# Side-chain swaps in a minibinder against a carboxypeptidase regulatory-like domain protein

The target was a carboxypeptidase regulatory-like domain-containing protein from Planctomycetota.

Target sequence: MTLTRRAAVAALFVLTCSALSCGGPKRKPTYPTEGTLLLAGKPVGGVTVFLYSTDANETEPTHPFATTNPDGTFSLTTSAQNDGAPAGEYIVTLLYEPLDSPLARAKGKPPTFDKKYSDPKTSPLRAKIENKPKNTLDPFDVR

Starting minibinder: SEDDEGETDEEAYERRKNLNATYYRNLNEVLDEKGIDISPKKLKKLLRKLEKRYGKEAKKASDEELREMWREILQ

Folding the sequences together gives this model.
Amino acid sequence: MTLTRRAAVAALFVLTCSALSCGGPKRKPTYPTEGTLLLAGKPVGGVTVFLYSTDANETEPTHPFATTNPDGTFSLTTSAQNDGAPAGEYIVTLLYEPLDSPLARAKGKPPTFDKKYSDPKTSPLRAKIENKPKNTLDPFDVR
Amino acid sequence: SEDDEGETDEEAYERRKNLNATYYRNLNEVLDEKGIDISPKKLKKLLRKLEKRYGKEAKKASDEELREMWREILQ
């Protein structure tokens, strides 16, 4: 019955390999990513940045996002605060998101962006995120 | 609000930014589990709907509670 014992050992190896997958999360690994947003050369806060994968074959879309600080800086979040985004190429969209706070309300008038930036079909903004410990995007300077 | 005592304008801005980030990352989880891809305009409308429907409750909610609120909104 030597074949039965060899089959049992092979089955254990298969089960061990399955267990080593560790029930891998559905989530892709993320890589910390920072950027800066300028409006006509000036930093702009309270803008929400959304990223859309350019991979037409993507079946598990993610939506990395951030809201800019008053100095125009931002750090991307996908699943946990400031965890970044999966590696890949993205279309970047911009939406003014008024933060209901005294600082955000001080001007009384939200910034105005060209409508092309609010739609992934028309936005010219791109980000490339690489598999490395920290990604720093080139500044986005928009009109 | 219990957070406004002695709070500077910059501190209020950061608190609200972090609150919005909490809302969006939990929405992102629900969108991912449902396989939904939506426009940035719709994402913004959903945030306003959460605040209108769940207001103070959303501000105090756990991540799990927020994801349930988002599932209710997206059904």
């Amino acid at each position: 019955m030597t074949l039965t014992r060899r089959a049992a050992v092979a089955a254990l190896f298969v089960l061990t390999c399955s267990a080593l997958s560790c029930g891998g999360p559905k989530r892709k690994p993320t890589y910390p990513t920072e950027g800066t947003l300028l409006l006509a050369g000036k930093p702009v806060g309270g803008v929400t940045v959304f990223l859309y994968s350019t991979d037409a074959n993507e079946t598990e879309p993610t939506h990395p996002f951030a809201t800019t600080n008053p100095d125009g800086t931002f750090s991307l979040t996908t699943s946990a605060q400031n965890d970044g985004a999966p590696a890949g190429e993205y279309i970047v969209t911009l939406l003014y998101e008024p933060l209901d706070s005294p600082l955000a309300r001080a001007k009384g008038k939200p910034p105005t962006f060209d409508k092309k930036y609010s739609d992934p079909k028309t936005s010219p903004l791109r980000a490339k995120i690489e598999n490395k410990p920290k990604n720093t995007l080139d500044p986005f300077d928009v009109r | 609000s219990e957070d406004d005592e002695g709070e500077t304008d910059e501190e209020a801005y950061e608190r609200r930014k972090n609150l919005n980030a909490t809302y969006y990352r939990n929405l992102n989880e629900v969108l991912d589990e449902k396989g939904i891809d939506i426009s940035p305009k719709k994402l913004k409308k959903l945030l306003r709907k959460l605040e209108k429907r769940y207001g103070k409750e959303a501000k105090k909610a756990s991540d799990e509670e927020l994801r349930e609120m988002w599932r209710e909104i997206l059904q």

All structures and effects below came from computational prediction, not measurement, and real binding may differ.

## The first helix and the start of the second

The first design, E29M, left predicted affinity about the same. Glu29, on the binder's first helix, had formed a salt bridge with target Arg27 and a hydrogen bond with target Ser79. Methionine only rested against Ser79, and binder Tyr24 also lost its hydrogen bond to target Glu97. These polar contacts apparently added little net stability, perhaps because water competed for them. The starting sequence remained the best design so far.

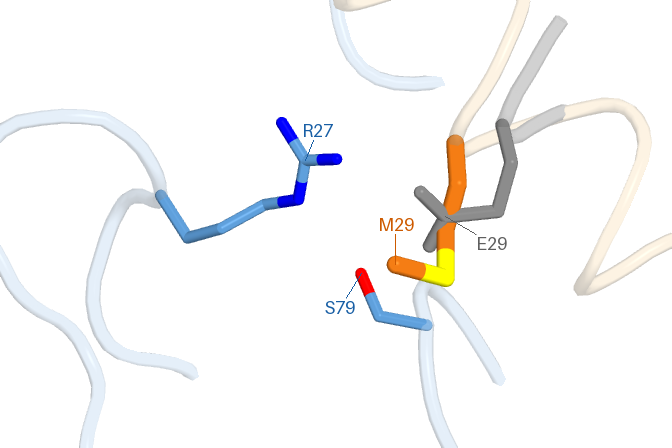
E29M beside target Arg27 and Ser79, with the old side chain in gray, the new one in orange and target residues in blue. Here and below, any dashes link polar atoms that lie close in one sampled model; the text follows the consensus of the predictions, so the two can differ.

N20H likewise brought no clear predicted gain or loss. Asn20, also on the binder's first helix, had only grazed target Leu99. The histidine ring settled against that leucine, but the added packing seemed to count for little, and the swap was not kept.

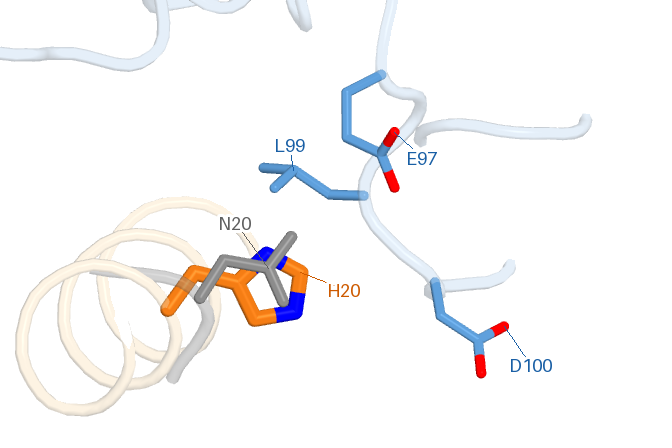
N20H with target Glu97, Leu99 and Asp100.

Y13M and S39W together were predicted to destabilize the complex. Binder Tyr13 had hydrogen-bonded to the backbone of target Gly46 and Thr68 while lying against Asn69, Pro70, Leu99 and Ala104. Methionine reached only target Gly45 and Pro70. In the binder's loop, tryptophan packed against target Tyr52 and Pro120, where Ser39 had made just a glancing contact with Tyr52. The reduced packing at position 13 may have outweighed that addition, though neither swap was tested alone. Both were dropped.

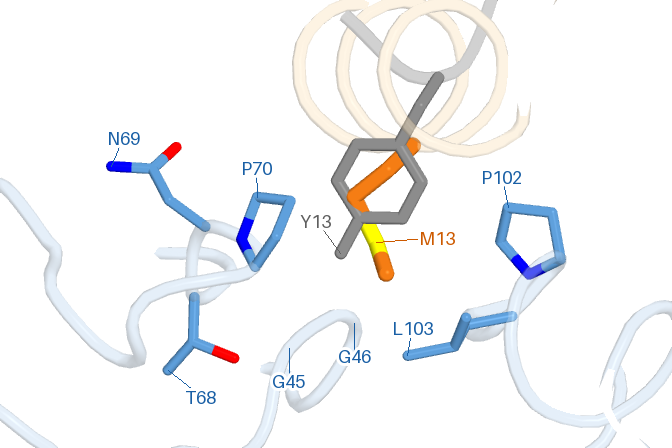
Y13M among target Gly45, Gly46, Thr68, Asn69 and Pro70.

With K17W, predicted affinity was far lower. Lys17 on the binder's first helix had lain along target Thr67 and donated a hydrogen bond to target Asn69. The tryptophan design could not be placed reliably, so its contacts offered no explanation. A rigid double ring may have been too bulky for a site that held a flexible chain. Lysine stayed.

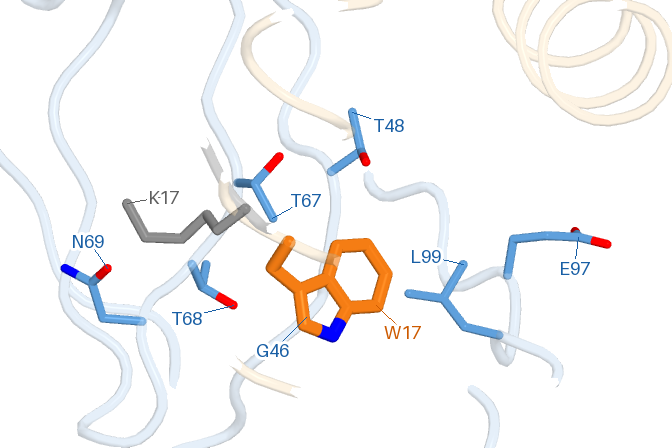
K17W near target Thr67, Asn69 and Leu99.

P40A gave a predicted loss and was set aside. At the start of the binder's second helix, Pro40 had nestled against target Tyr52, Thr93 and Pro120. Alanine met only target Ser118, and the hydrogen bond from binder Tyr24 to target Glu97 disappeared. Since that bond had also gone with E29M at no evident cost, the missing proline ring was the likelier cause. Proline stacks well against aromatic side chains and also restrains the backbone where a helix begins.

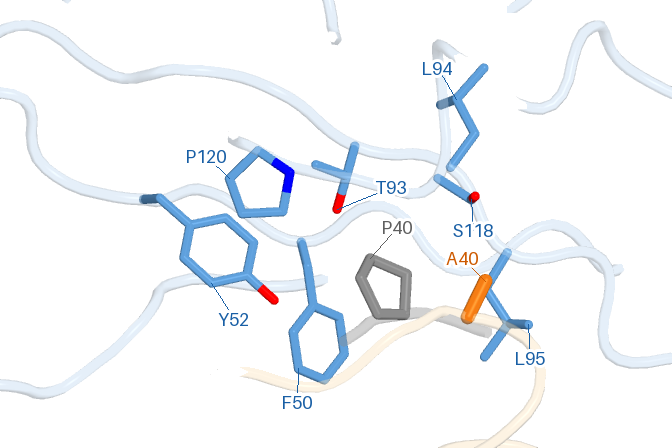
P40A with target Tyr52, Thr93, Ser118 and Pro120.

## Around target Pro70 and the Glu97 loop

Pairing Y13V with N20W lowered predicted affinity. The resulting pose was too uncertain to assign contacts to either new residue. Valine was probably too short to span target Pro70 and Leu99 as binder Tyr13 had, but the large tryptophan at position 20 could also have contributed. Neither swap was carried forward.

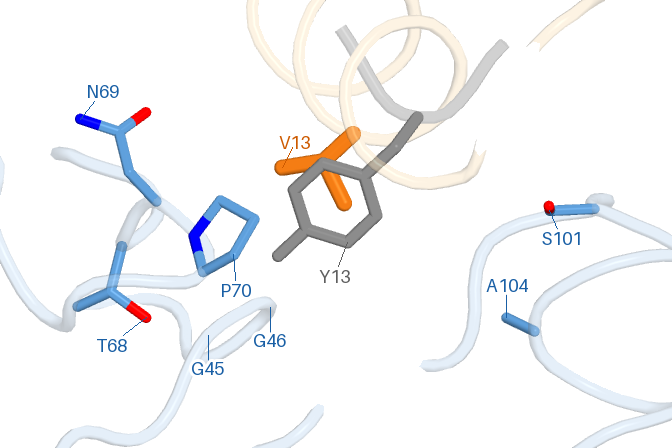
Y13V near target Gly46, Thr68, Asn69 and Pro70.

The design with Y13F and A21L was predicted to be about as stable in complex as the best design so far, and did not replace it. Without the hydroxyl, binder Phe13 lost the hydrogen bonds to the target backbone, yet its ring still lay against Asn69, Pro70 and Leu99 and also met Gly46 and Ser101. Binder Leu21 contacted target Gln81, whereas alanine had touched Phe65. Unless the two swaps offset each other, packing at position 13 mattered more than hydrogen bonding.

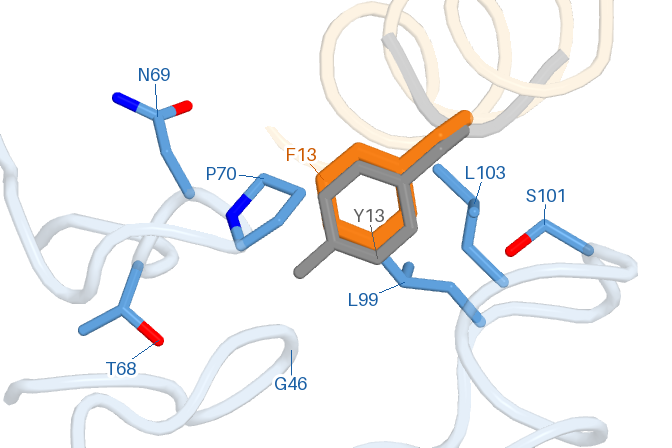
Y13F among target Gly46, Thr68, Asn69, Pro70 and Leu99.

N20R produced a large predicted gain. Where asparagine had scarcely reached target Leu99, binder Arg20 packed along Glu97 and Leu99, formed a salt bridge with Glu97, and hydrogen-bonded to the backbone of Glu97 and Pro98. This target loop offered an acidic side chain and backbone carbonyls, both good partners for a positively charged hydrogen-bond donor on a long stem. Histidine had added packing alone to no effect, which suggested that reach, charge and hydrogen bonding made the difference. This became the best design so far.

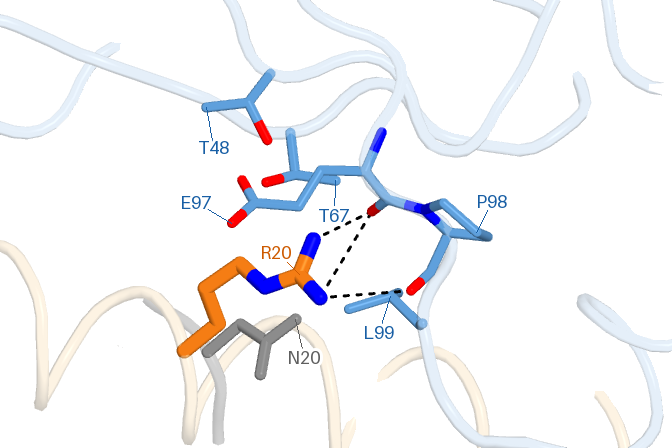
N20R beside target Glu97, Pro98 and Leu99.

## The target loops bearing Pro61 and Gln81

Added to Arg20, D32N and D37V were predicted to stabilize the complex further. Binder Asp32 had sat at the fringe of target Arg27, Glu60 and Pro61, and asparagine, whose amide can donate a hydrogen bond, engaged the Pro61 backbone. In the binder's loop, Val37 gave up aspartate's hydrogen bond to target His63 and packed against Tyr52 and Pro61. His63 instead gained packing from binder Leu31 and a hydrogen bond with the backbone of binder Ile38. Removing negative charge near target Glu60 may also have helped. The credit could not be divided between the swaps, and both joined N20R in the best design so far.

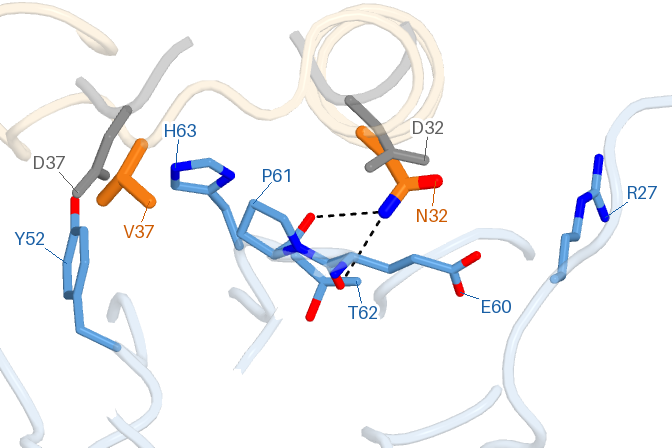
D32N and D37V with target Arg27, Tyr52, Glu60, Pro61 and His63.

Predicted affinity fell when N18F was combined with L47E. Binder Phe18 replaced a hydrogen bond to target Gln81 with simple packing. On the second helix, binder Glu47 placed a negative charge close to target Glu97, and the surrounding contacts shifted. Binder Tyr24 lost its hold on Glu97, binder Lys44 exchanged a hydrogen bond to the target Tyr96 backbone for a salt bridge with Glu97, and binder Arg20 gained a hydrogen bond to target Thr48. Charge repulsion was a plausible cause, although the swap at position 18 could have shared in the loss. Both were discarded.

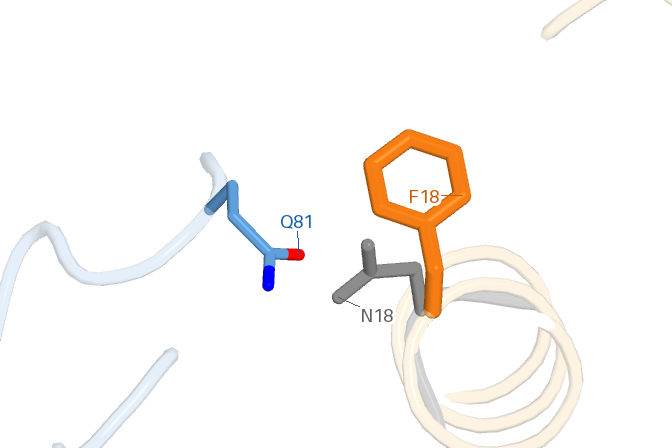
N18F next to target Gln81.

## Beside target Leu99 and Asp100

Y13R made little difference to predicted affinity and was not adopted. Arginine lost tyrosine's hydrogen bonds to the backbone of target Gly46 and Thr68, but still lay against Pro70 and Leu99 and added a salt bridge with Asp100. Binder Arg16 moved its hydrogen bond from the backbone of target Asp100 to that of Leu99, and binder Lys17 came away from target Thr67. The new charge pair may have balanced those losses. Like phenylalanine, arginine preserved the Leu99 contact that methionine had lacked.

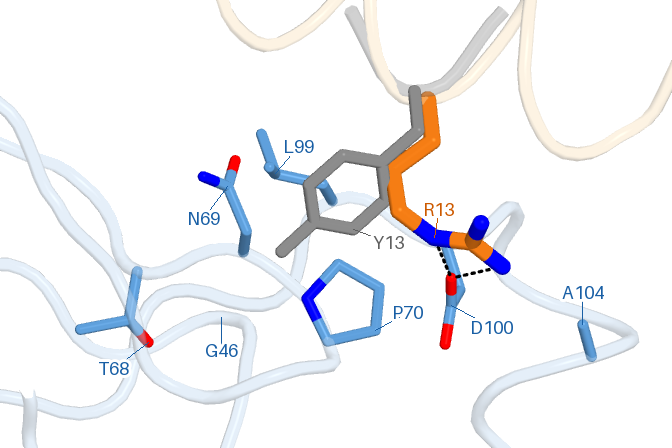
Y13R among target Gly46, Thr68, Pro70, Leu99 and Asp100.

R20Y with I36Q was predicted to destabilize the complex severely. Binder Tyr20 found no lasting contact with the target, so the salt bridge, hydrogen bonds and packing along target Glu97, Pro98 and Leu99 were gone. Binder Arg16 also lost its packing and backbone hydrogen bond at target Asp100. Binder position 36 only skimmed target Pro61 and His63 with either side chain, which pointed to the removal of arginine as the main cause. Size alone did not appear to serve at position 20, and neither swap was kept.

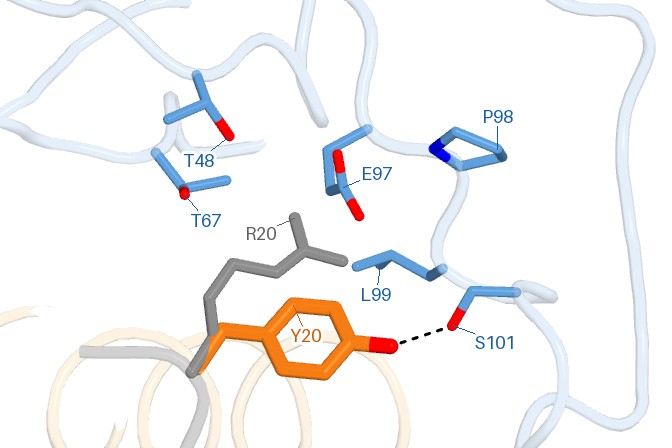
R20Y beside target Glu97, Pro98 and Leu99.

## From target Arg27 to Tyr52 and His63

A21K and N32K together brought a predicted loss. Binder Lys21 kept alanine's contact with target Phe65, reached Gln81 and hydrogen-bonded to Asn82. Binder Lys32 lost the hydrogen bond to the target Pro61 backbone and, while resting against Glu60, carried its positive charge close to Arg27. Farther along the helix, binder Tyr13 and Lys17 shed some contacts. With target charges of both signs nearby, position 32 may have been best served by a neutral amide, but this pair did not isolate that effect. The best design so far was unchanged.

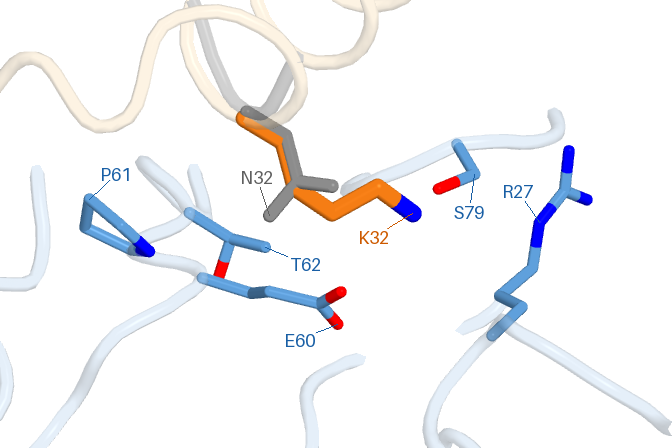
N32K with target Arg27, Glu60 and Pro61.

Predicted affinity held level with V37T and K41L. Binder Thr37, similar to valine in shape but more polar, stayed against target Tyr52 and lost Pro61. On the second helix, binder Leu41 packed against target Leu95, which lysine had only brushed. The two changes may have cancelled, or each may have been minor, and neither was carried forward.

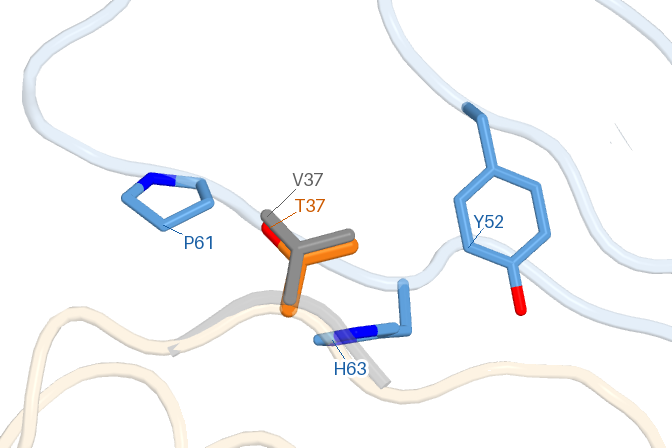
V37T near target Tyr52, Pro61 and His63.

The design carrying E10Q and I38E showed no appreciable change in predicted stability, and was not retained. Binder position 10 remained in marginal contact with target Leu103. Binder Glu38 made the same hydrogen bonds to target Tyr52 and His63 as isoleucine had. Those bonds came from the binder's main chain, which probably explained why such a different side chain was tolerated.

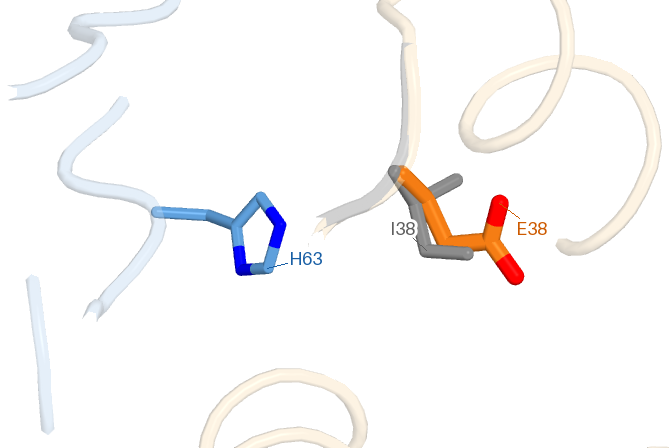
I38E beside target His63.

## Across the target strands bearing Phe50, Phe65 and Thr67

R20N together with Y24H left predicted affinity far lower. Back to asparagine, binder position 20 lost its grip on target Glu97 and Pro98 and was again only just within reach of Leu99. Binder His24 kept tyrosine's packing against target Phe50 and Phe65, but neither touched nor hydrogen-bonded to Glu97. Binder Arg16 also loosened from target Asp100. Given the effect of N20R alone, the reversal could explain much of the loss, leaving histidine's share unknown. Arg20 and Tyr24 stayed in the binder.

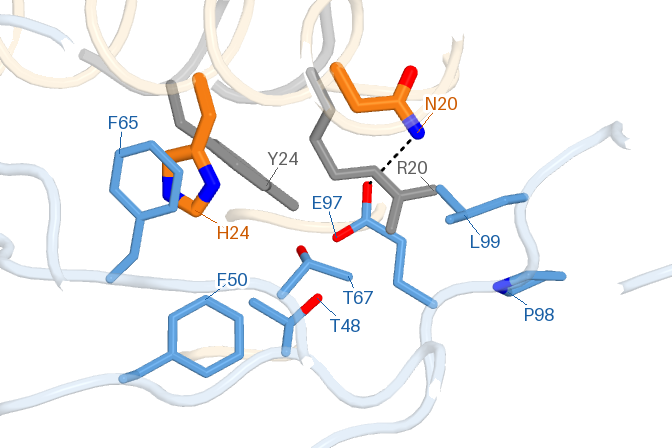
Y24H and R20N with target Phe50, Phe65, Glu97, Pro98 and Leu99.

K17I and I38V had roughly no effect on predicted affinity and were not kept. Binder Ile17 lost lysine's hydrogen bond to target Asn69 but packed against Thr67, Asn69 and Leu99. This suggested that the site needed no positive charge and accepted a moderate aliphatic side chain, in contrast to tryptophan. Binder Val38 preserved the main-chain hydrogen bonds to target Tyr52 and His63.

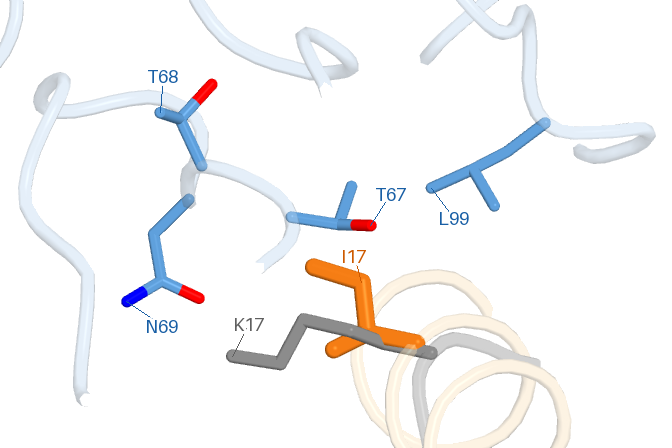
K17I among target Thr67, Thr68, Asn69 and Leu99.

## The whole interface

The best design overall carried N20R, D32N and D37V, and its predicted affinity was far higher than that of the starting sequence. Its interface was modelled with confidence.

Final sequence: SEDDEGETDEEAYERRKNLRATYYRNLNEVLNEKGIVISPKKLKKLLRKLEKRYGKEAKKASDEELREMWREILQ

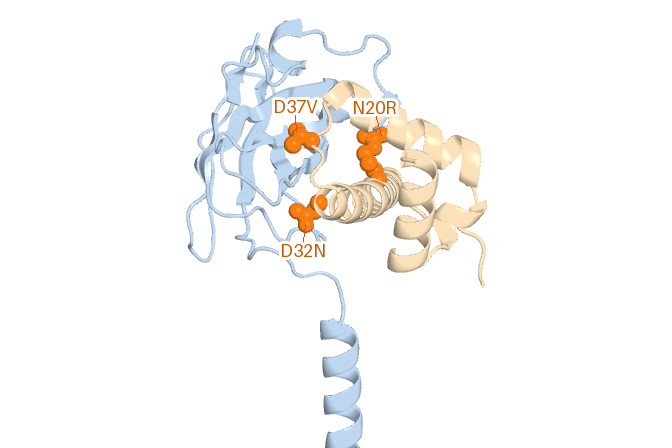
The final complex, with the target in pale blue, the binder in pale orange and the side chains that differ from the start as orange spheres.

Above all, the predictions favored arginine at binder position 20, where it engaged target Glu97 and the adjoining backbone as asparagine, histidine and tyrosine did not. They also favored proline at position 40, against target Tyr52, Thr93 and Pro120, and the combination of a neutral amide at 32 with a small branched side chain at 37, both near target Pro61. Binder Tyr24 linked target Phe50 and Phe65 to Glu97, although its own contribution was never isolated.

Other binder positions allowed more choice. Position 13 accepted tyrosine, phenylalanine or arginine, all of which reached both target Pro70 and Leu99. Position 17 accepted lysine or isoleucine, position 29 did without its salt bridge, and position 38 tolerated varied side chains while bonding through its backbone. The predictions argued against tryptophan at 17 and alanine at 40. Less certainly, because the swaps came in pairs, they also disfavored methionine or valine at 13, a negative charge at 47 beside target Glu97, and a positive charge at 32 beside target Arg27.